Side-chain changes in a nanobody against a DUF4926 domain-containing protein

The surface covered by this nanobody combined a largely hydrophobic helical patch with neighbouring strands and loops, where leucine, valine, alanine and tyrosine lay among a few charged side chains. It belonged to a DUF4926 domain-containing protein from Pseudomonadota. All structures and binding effects here were computed, and it would take experiments to confirm them.

The target sequence, possibly one domain of the protein: MVPGDQVVFARLDVAEALGIWRHATGEVIGIHEAADGLLALDVQFDGHELLRGYVSALFQRVAL

The starting nanobody: QLQLQESGPGLVKPSETLSLTCTVSGGSVSSWVYFWSWIRQPPGKGLEWIGHILKSVGTNYNPSLKNRVTISVDTSKNQFSLKLSSVTAADTAVYYCARTVGTEHVILSRGQGTLVTVSS

Modelled complex:
């Protein structure tokens, strides 16, 4: 996964809690490595504040 | 459906350790996608983030409190806990446990809060 990748939520309960449509596509803006090798993402969805530091497993990459 | 409930003493003496436990139901503290967080609100002030734990990553603490704070998880009881050492009257606040996401601590769920008063 690299900056510019398109993603959707894999965890739809999180999408709902954030007010993001379950099928919305977001863009990966940044990628950060956590202490134990987990990836955390900064993700931009249209009309929503930038999501900062979200564990990558919350998302699934979408091929365009 | 997810519920969080704070428990612990409502009165703590100065210099002692404040100890609170959050019991989680309707979800698992072992979920590695959520931060399990402690937040407080001193009287007449806004919310202050104390710290959080992510099961597979570890803890992160508010820099102003970091030397006095320990957050831990007990997966067998589905609980997470706060210890705040060397308390003073400035630590009097309503304490909340919460499930949050992201490094900006977006609250998905929280408990009703418990008042802890530090007084001799």
């Amino acid at each position: 996964m690299v900056p510019g990748d398109q993603v959707v939520f894999a965890r739809l309960d999180v999408a709902e809690a954030l007010g993001i449509w379950r099928h919305a596509t977001g863009e990966v803006i940044g990628i950060h490595e956590a202490a134990d090798g987990l990836l955390a993402l900064d993700v931009q969805f249209d009309g929503h504040e930038l999501l900062r530091g979200y564990v990558s497993a919350l998302f699934q990459r979408v091929a365009l | 459906q997810l519920q969080l409930q704070e428990s612990g003493p409502g009165l703590v003496k100065p210099s002692e350790t404040l100890s609170l436990t959050c019991t989680v139901s309707g979800g698992s503290v072992s979920s590695w996608v959520y931060f399990w967080s402690w937040i407080r609100q001193p009287p007449g002030k806004g919310l202050e983030w104390i710290g959080h734990i992510l099961k597979s990553v570890g803890t992160n603490y508010n820099p102003s409190l970091k030397n006095r704070v320990t957050i831990s998880v007990d997966t067998s009881k589905n609980q997470f806990s706060l210890k705040l050492s060397s308390v003073t009257a400035a630590d009097t606040a309503v304490y909340y446990c919460a499930r949050t996401v992201g490094t900006e601590h977006v609250i998905l769920s929280r408990g009703q809060g418990t008042l802890v008063t530090v007084s001799s």

Numbering is sequential along each chain and follows no antibody scheme. Every change was in the binder, and each trial was built on the running best and compared with it.

Trial 1 made V33->L in CDR1, where valine rested against target L58. The predicted effect was positive, and this became the running best. Leucine kept that contact and also reached target R11 and A57, while binder E104 gained a salt bridge to target R52. The longer hydrophobic side chain probably covered more of the helical patch.

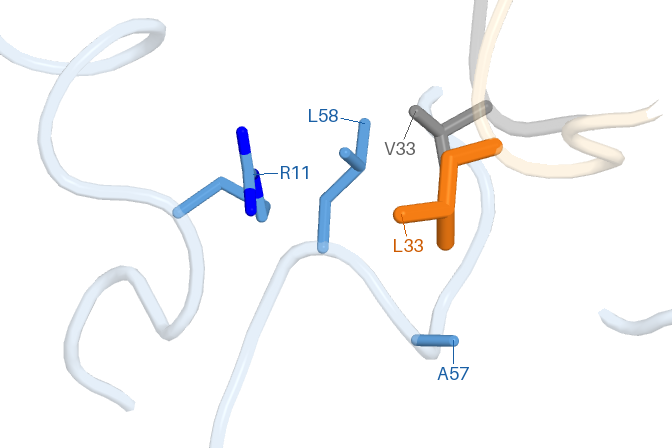
V33->L beside target R11, A57 and L58, with the old side chain gray, the new one orange and target residues blue. Dashes in these pictures mark polar contacts in a single prediction; the text follows the consensus of the predictions, so the two can differ.

Trial 2 combined L33->M + G102->A. Leucine lay against target R11, A57 and L58, and the CDR3 glycine grazed target R52, G53 and Y54. The pair was far inferior by the score and was dropped. No reliable binding pose emerged. Flexible methionine may have fitted less well, or alanine may have crowded a spot suited to glycine, but the two could not be separated.

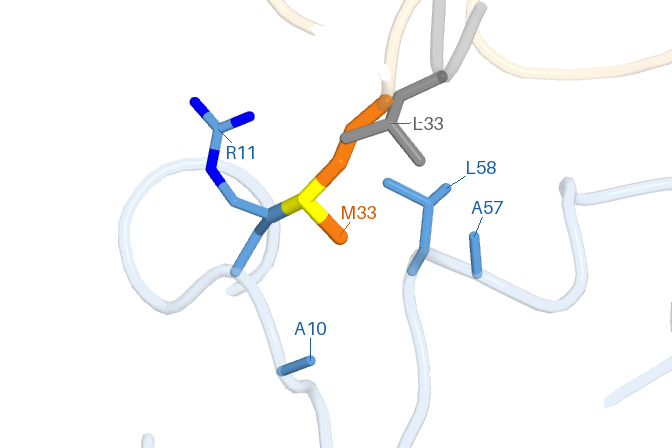
L33->M with target A10, R11, A57 and L58.

Trial 3 tried Y34->V + G102->A, replacing a CDR1 tyrosine that hydrogen-bonded to target R11 along with the same lightly touching glycine. This was predicted to weaken binding greatly, so the running best stood. Again the nanobody could not be placed with confidence. Suspicion fell on the alanine shared with trial 2, although losing the tyrosine could have been enough.

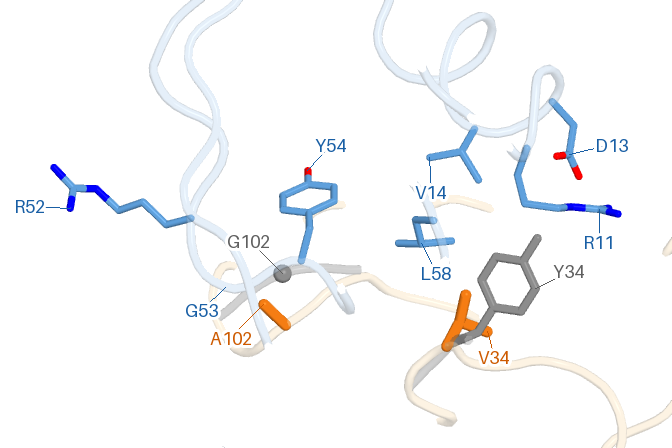
Y34->V + G102->A laid onto the earlier design's pose, near target R11, V14, R52, G53 and Y54.

In trial 4, L108->I altered a CDR3 residue that only brushed target V14 and A17. Predicted binding was about the same, and leucine stayed. Isoleucine packed against target V14, and binder Y34 and V101 met target L58. However, binder R99 came near the like-charged target R11, and binder E104 lost its salt bridge. These gains and losses may have cancelled.

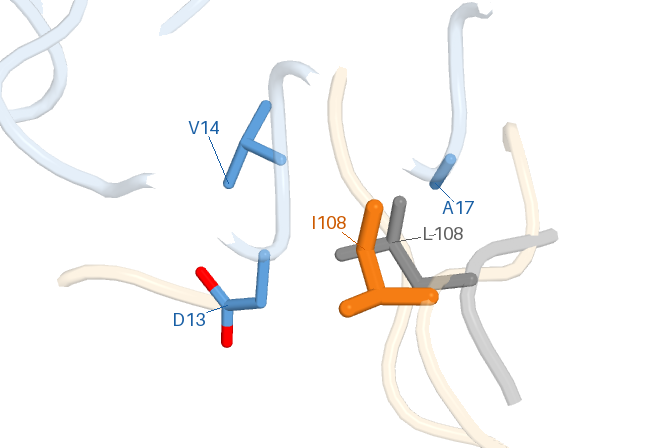
L108->I with target D13, V14 and A17.

Trial 5, E104->D, shortened the CDR3 side chain that formed the salt bridge with target R52. The predicted effect was neutral, and the change was not kept. Aspartate instead hydrogen-bonded to target Y54 and lay against it. Binder V101 gained contact with target L58, while binder L33 lost target R11. One polar interaction seemed able to stand in for the other.

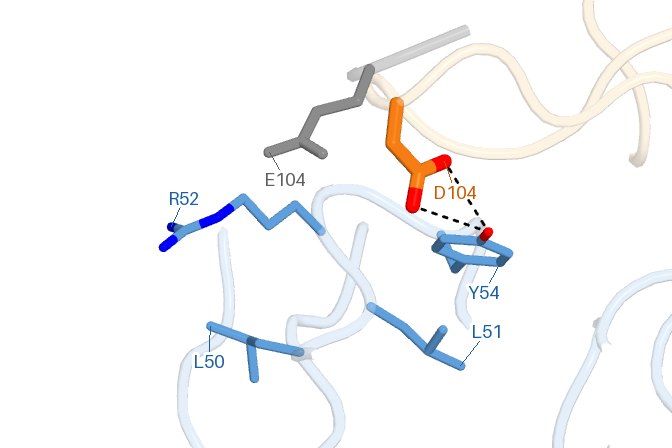
E104->D with target L50, L51, R52 and Y54.

Trial 6 made V101->L in CDR3, where valine touched target Y54. The modelled interface improved greatly, giving a new running best. Leucine spanned target L18 and Y54, binder L54 gained contacts with target A34 and V55, and binder E104 settled against target R52. Two polar links disappeared: the hydrogen bond from binder Y34 to target R11, and a salt bridge from binder R99 to target D13. Filling the hydrophobic space between helix and strand apparently outweighed both, which is plausible because exposed polar pairs must compete with water.

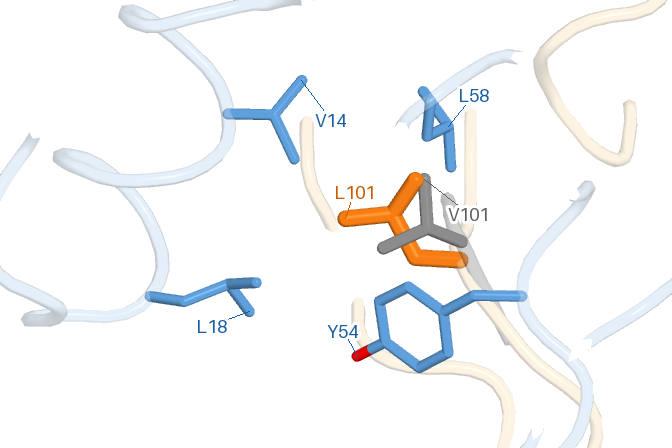
V101->L among target V14, L18, Y54 and L58.

Trial 7 introduced G58->T in CDR2, at a glycine in faint contact with target A35. The variant was level with the running best by the score and was not adopted. Threonine leaned on target A35, and binder K55 formed a hydrogen bond to the backbone of target D36. These additions may have buried too little surface to matter.

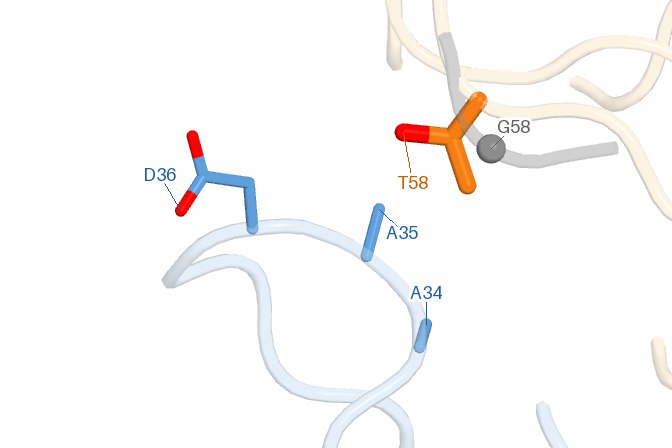
G58->T beside target A34, A35 and D36.

Trial 8 tested L54->F, at a CDR2 leucine nestled among target A34, L38 and V55. The variant was predicted to bind much more weakly and was discarded. Of those partners, phenylalanine kept only L38. Binder L101 also lost target L18, though binder Y34 regained its hydrogen bond to target R11. The rigid ring was probably too bulky for this spot and shifted the nanobody enough to disturb CDR3.

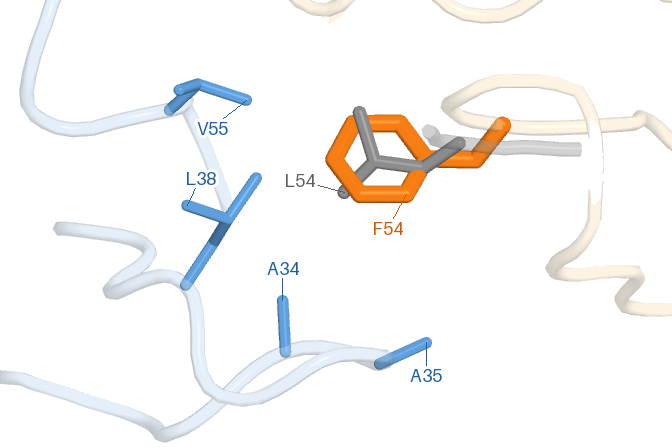
L54->F with target A34, A35, L38 and V55.

In trial 9, G102->L was the only change, at the glycine skimming target R52, G53 and Y54. The predicted effect was strongly negative, and glycine remained. There was no trustworthy pose from which to read contacts. The loop may have run too close to the target strand to admit a side chain, or needed backbone angles that favor glycine. Either would also fit the two alanine-containing variants.

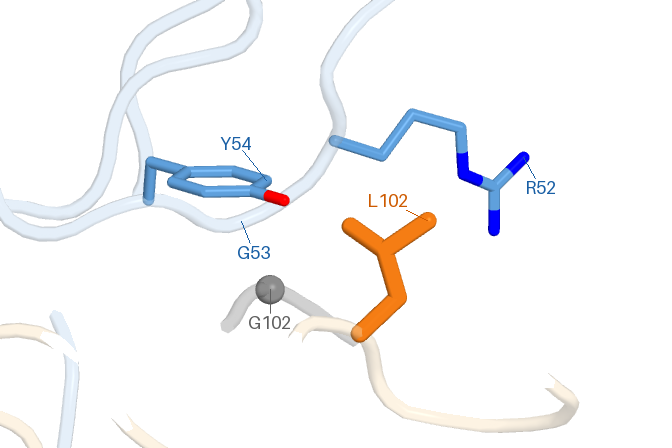
G102->L next to target R52, G53 and Y54.

Trial 10 paired Y34->E + E104->D. By then the tyrosine made only glancing contact with target R11, V14 and L58, while the glutamate lay against target R52 in a salt bridge. The combination was predicted to weaken binding sharply and was set aside. It yielded no dependable complex. Since E104->D had been neutral on an earlier background, the likelier cause was swapping the aromatic ring for a charge beside hydrophobic target residues.

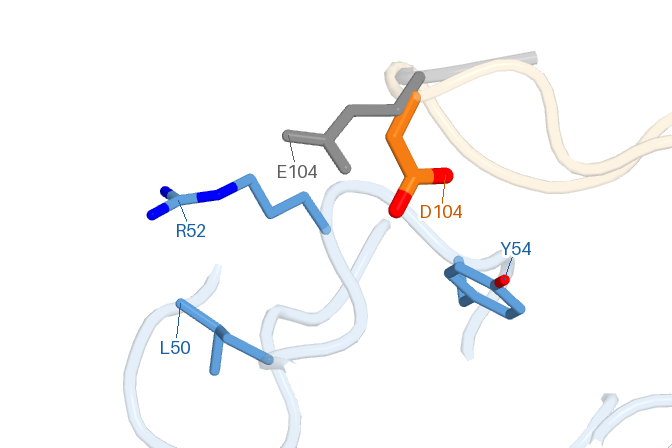
E104->D with target L50, R52 and Y54.

Trial 11 made W32->H in CDR1, where tryptophan lay on target L38. The modelled interface deteriorated, so tryptophan was retained. Histidine merely skirted target V55 and A57. Binder L54 lost target A34 and V55, although binder V57 picked up target L38. The smaller, more polar ring was probably a poorer cover for that leucine.

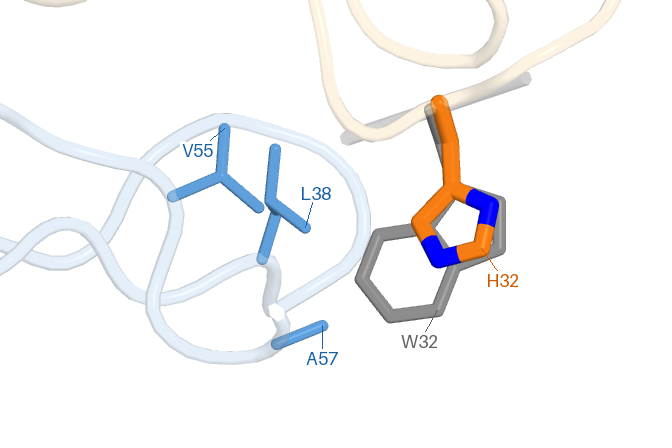
W32->H near target L38, V55 and A57.

Trial 12 changed only the tyrosine lying loosely by target R11, V14 and L58, with Y34->R. The result was far inferior by the score and was not carried forward. Its position on the target was uncertain. Repulsion from target R11 was possible, but would not explain the valine and glutamate variants. A reason fitting all three was that the ring helped support the binding loops, a role its sparse target contacts would not reveal.

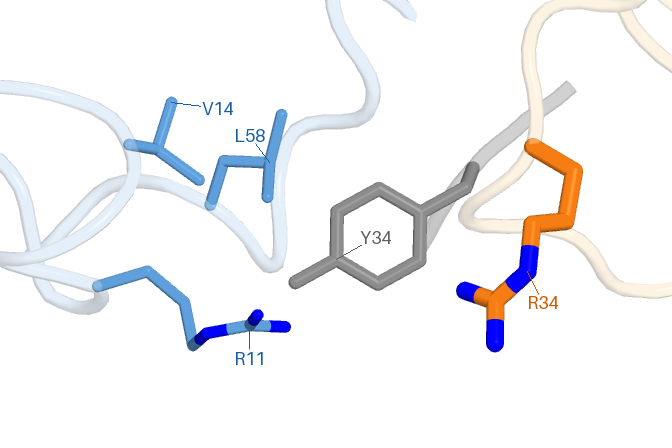
Y34->R with target R11, V14 and L58.

Trial 13 combined G58->T + T103->F. The glycine just reached target A35, while the CDR3 threonine made a backbone-to-backbone hydrogen bond with target R52 and also bonded to that backbone through its side chain. The pair was predicted to bind more tightly and became the running best. Phenylalanine preserved the backbone pairing and packed against target H32, A40, R52 and G53. Binder T58 again met target A35, and binder K55 bonded to the backbone of target D36. Because G58->T alone had been neutral on the same background, the gain probably came mainly from the ring covering the strand surface.

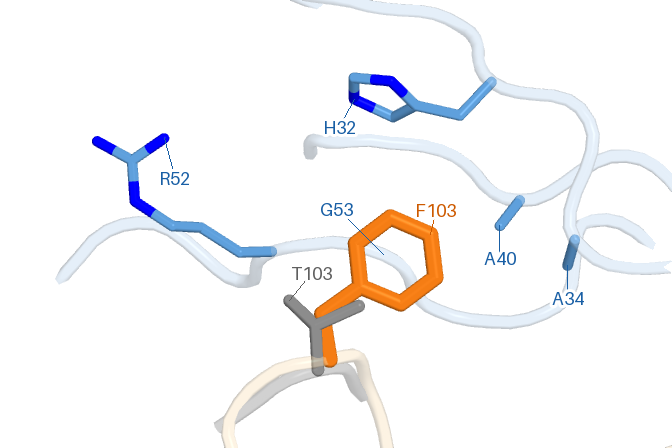
T103->F among target H32, A34, A40, R52 and G53.

Trial 14, F103->S, replaced the ring lying across target H32, A40, R52 and G53. The predicted effect was negative, and phenylalanine stayed. Serine made the same hydrogen bonds to target R52 as threonine had, but the ring's packing vanished, and binder L101 lost target V14. This supported the inference that covering surface was worth more here than a hydroxyl's hydrogen bond.

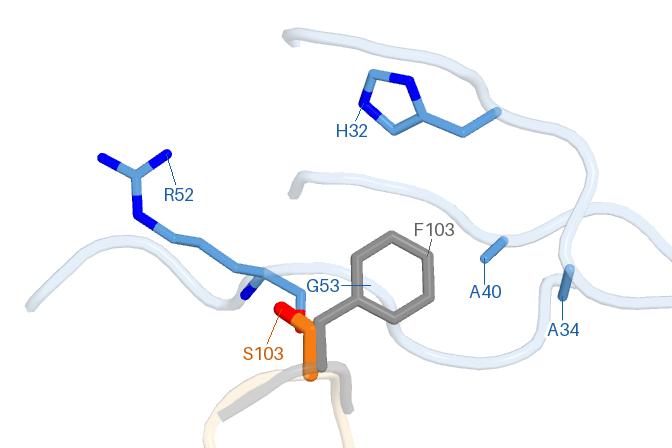
F103->S with target H32, A34, A40, R52 and G53.

Trial 15 made T58->K, at the threonine resting on target A35. The variant was predicted to bind far more weakly and was rejected. No convincing pose was found, so contacts could not explain the drop. With glycine and threonine both tolerated, lysine's length or charge may have been the problem.

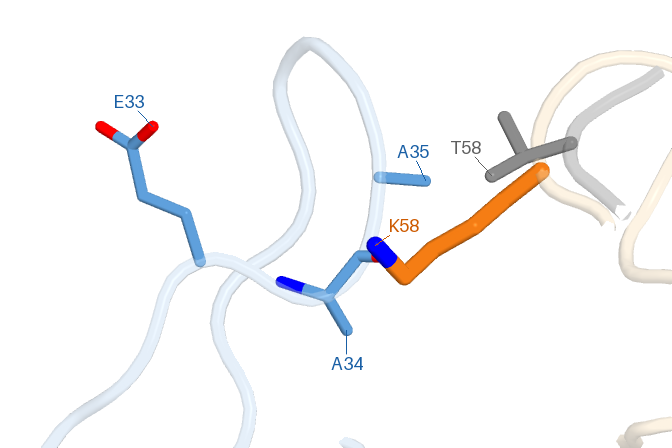
T58->K laid onto the earlier design's pose, beside target E33, A34 and A35.

Trial 16 tried W32->L + L33->F in CDR1, where tryptophan touched target L38 and leucine touched target R11, A57 and L58. The modelled interface deteriorated, and neither change was kept. Both new residues had the same partners as the old, leaving no clear explanation. The shapes may have matched less closely, but neither change could be blamed alone.

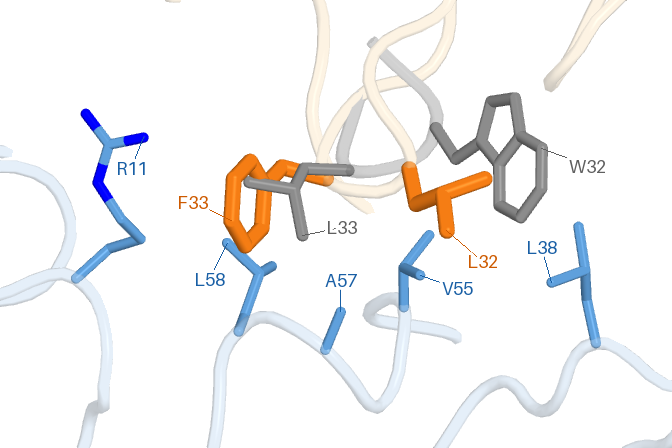
W32->L + L33->F with target R11, L38, V55, A57 and L58.

The overall best was the design from trial 13, carrying V33->L + G58->T + V101->L + T103->F. It was predicted to bind far more tightly than the start, and its interface was modelled with confidence.

Its sequence: QLQLQESGPGLVKPSETLSLTCTVSGGSVSSWLYFWSWIRQPPGKGLEWIGHILKSVTTNYNPSLKNRVTISVDTSKNQFSLKLSSVTAADTAVYYCARTLGFEHVILSRGQGTLVTVSS

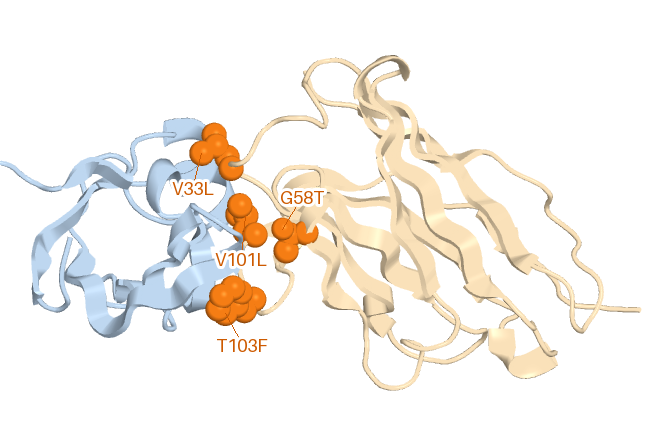
The whole final complex, with the target pale blue, the binder pale orange and side chains that differ from the start as orange spheres.

Against this target, the predictions favored well-sized hydrophobic side chains in all three binder loops. In CDR3, that meant leucine at 101 against target V14, L18 and Y54, glycine at 102, and phenylalanine at 103, covering the strands while its backbone paired with target R52. In CDR1 they favored tryptophan at 32 on target L38, leucine at 33 across target R11, A57 and L58, and tyrosine kept at 34. In CDR2, leucine at 54 suited target A34, A35 and L38. There was some latitude in the binder where single changes tested it: glycine or threonine at 58, either acidic residue at 104, and leucine or isoleucine at 108.

The predictions argued against phenylalanine at binder position 54, histidine at 32, a charge at 34, lysine at 58, added bulk at 102 and a small polar residue at 103. They also cautioned against treating light contact as freedom to substitute, since binder Y34 and G102 hardly touched the target and yet were among the most sensitive positions.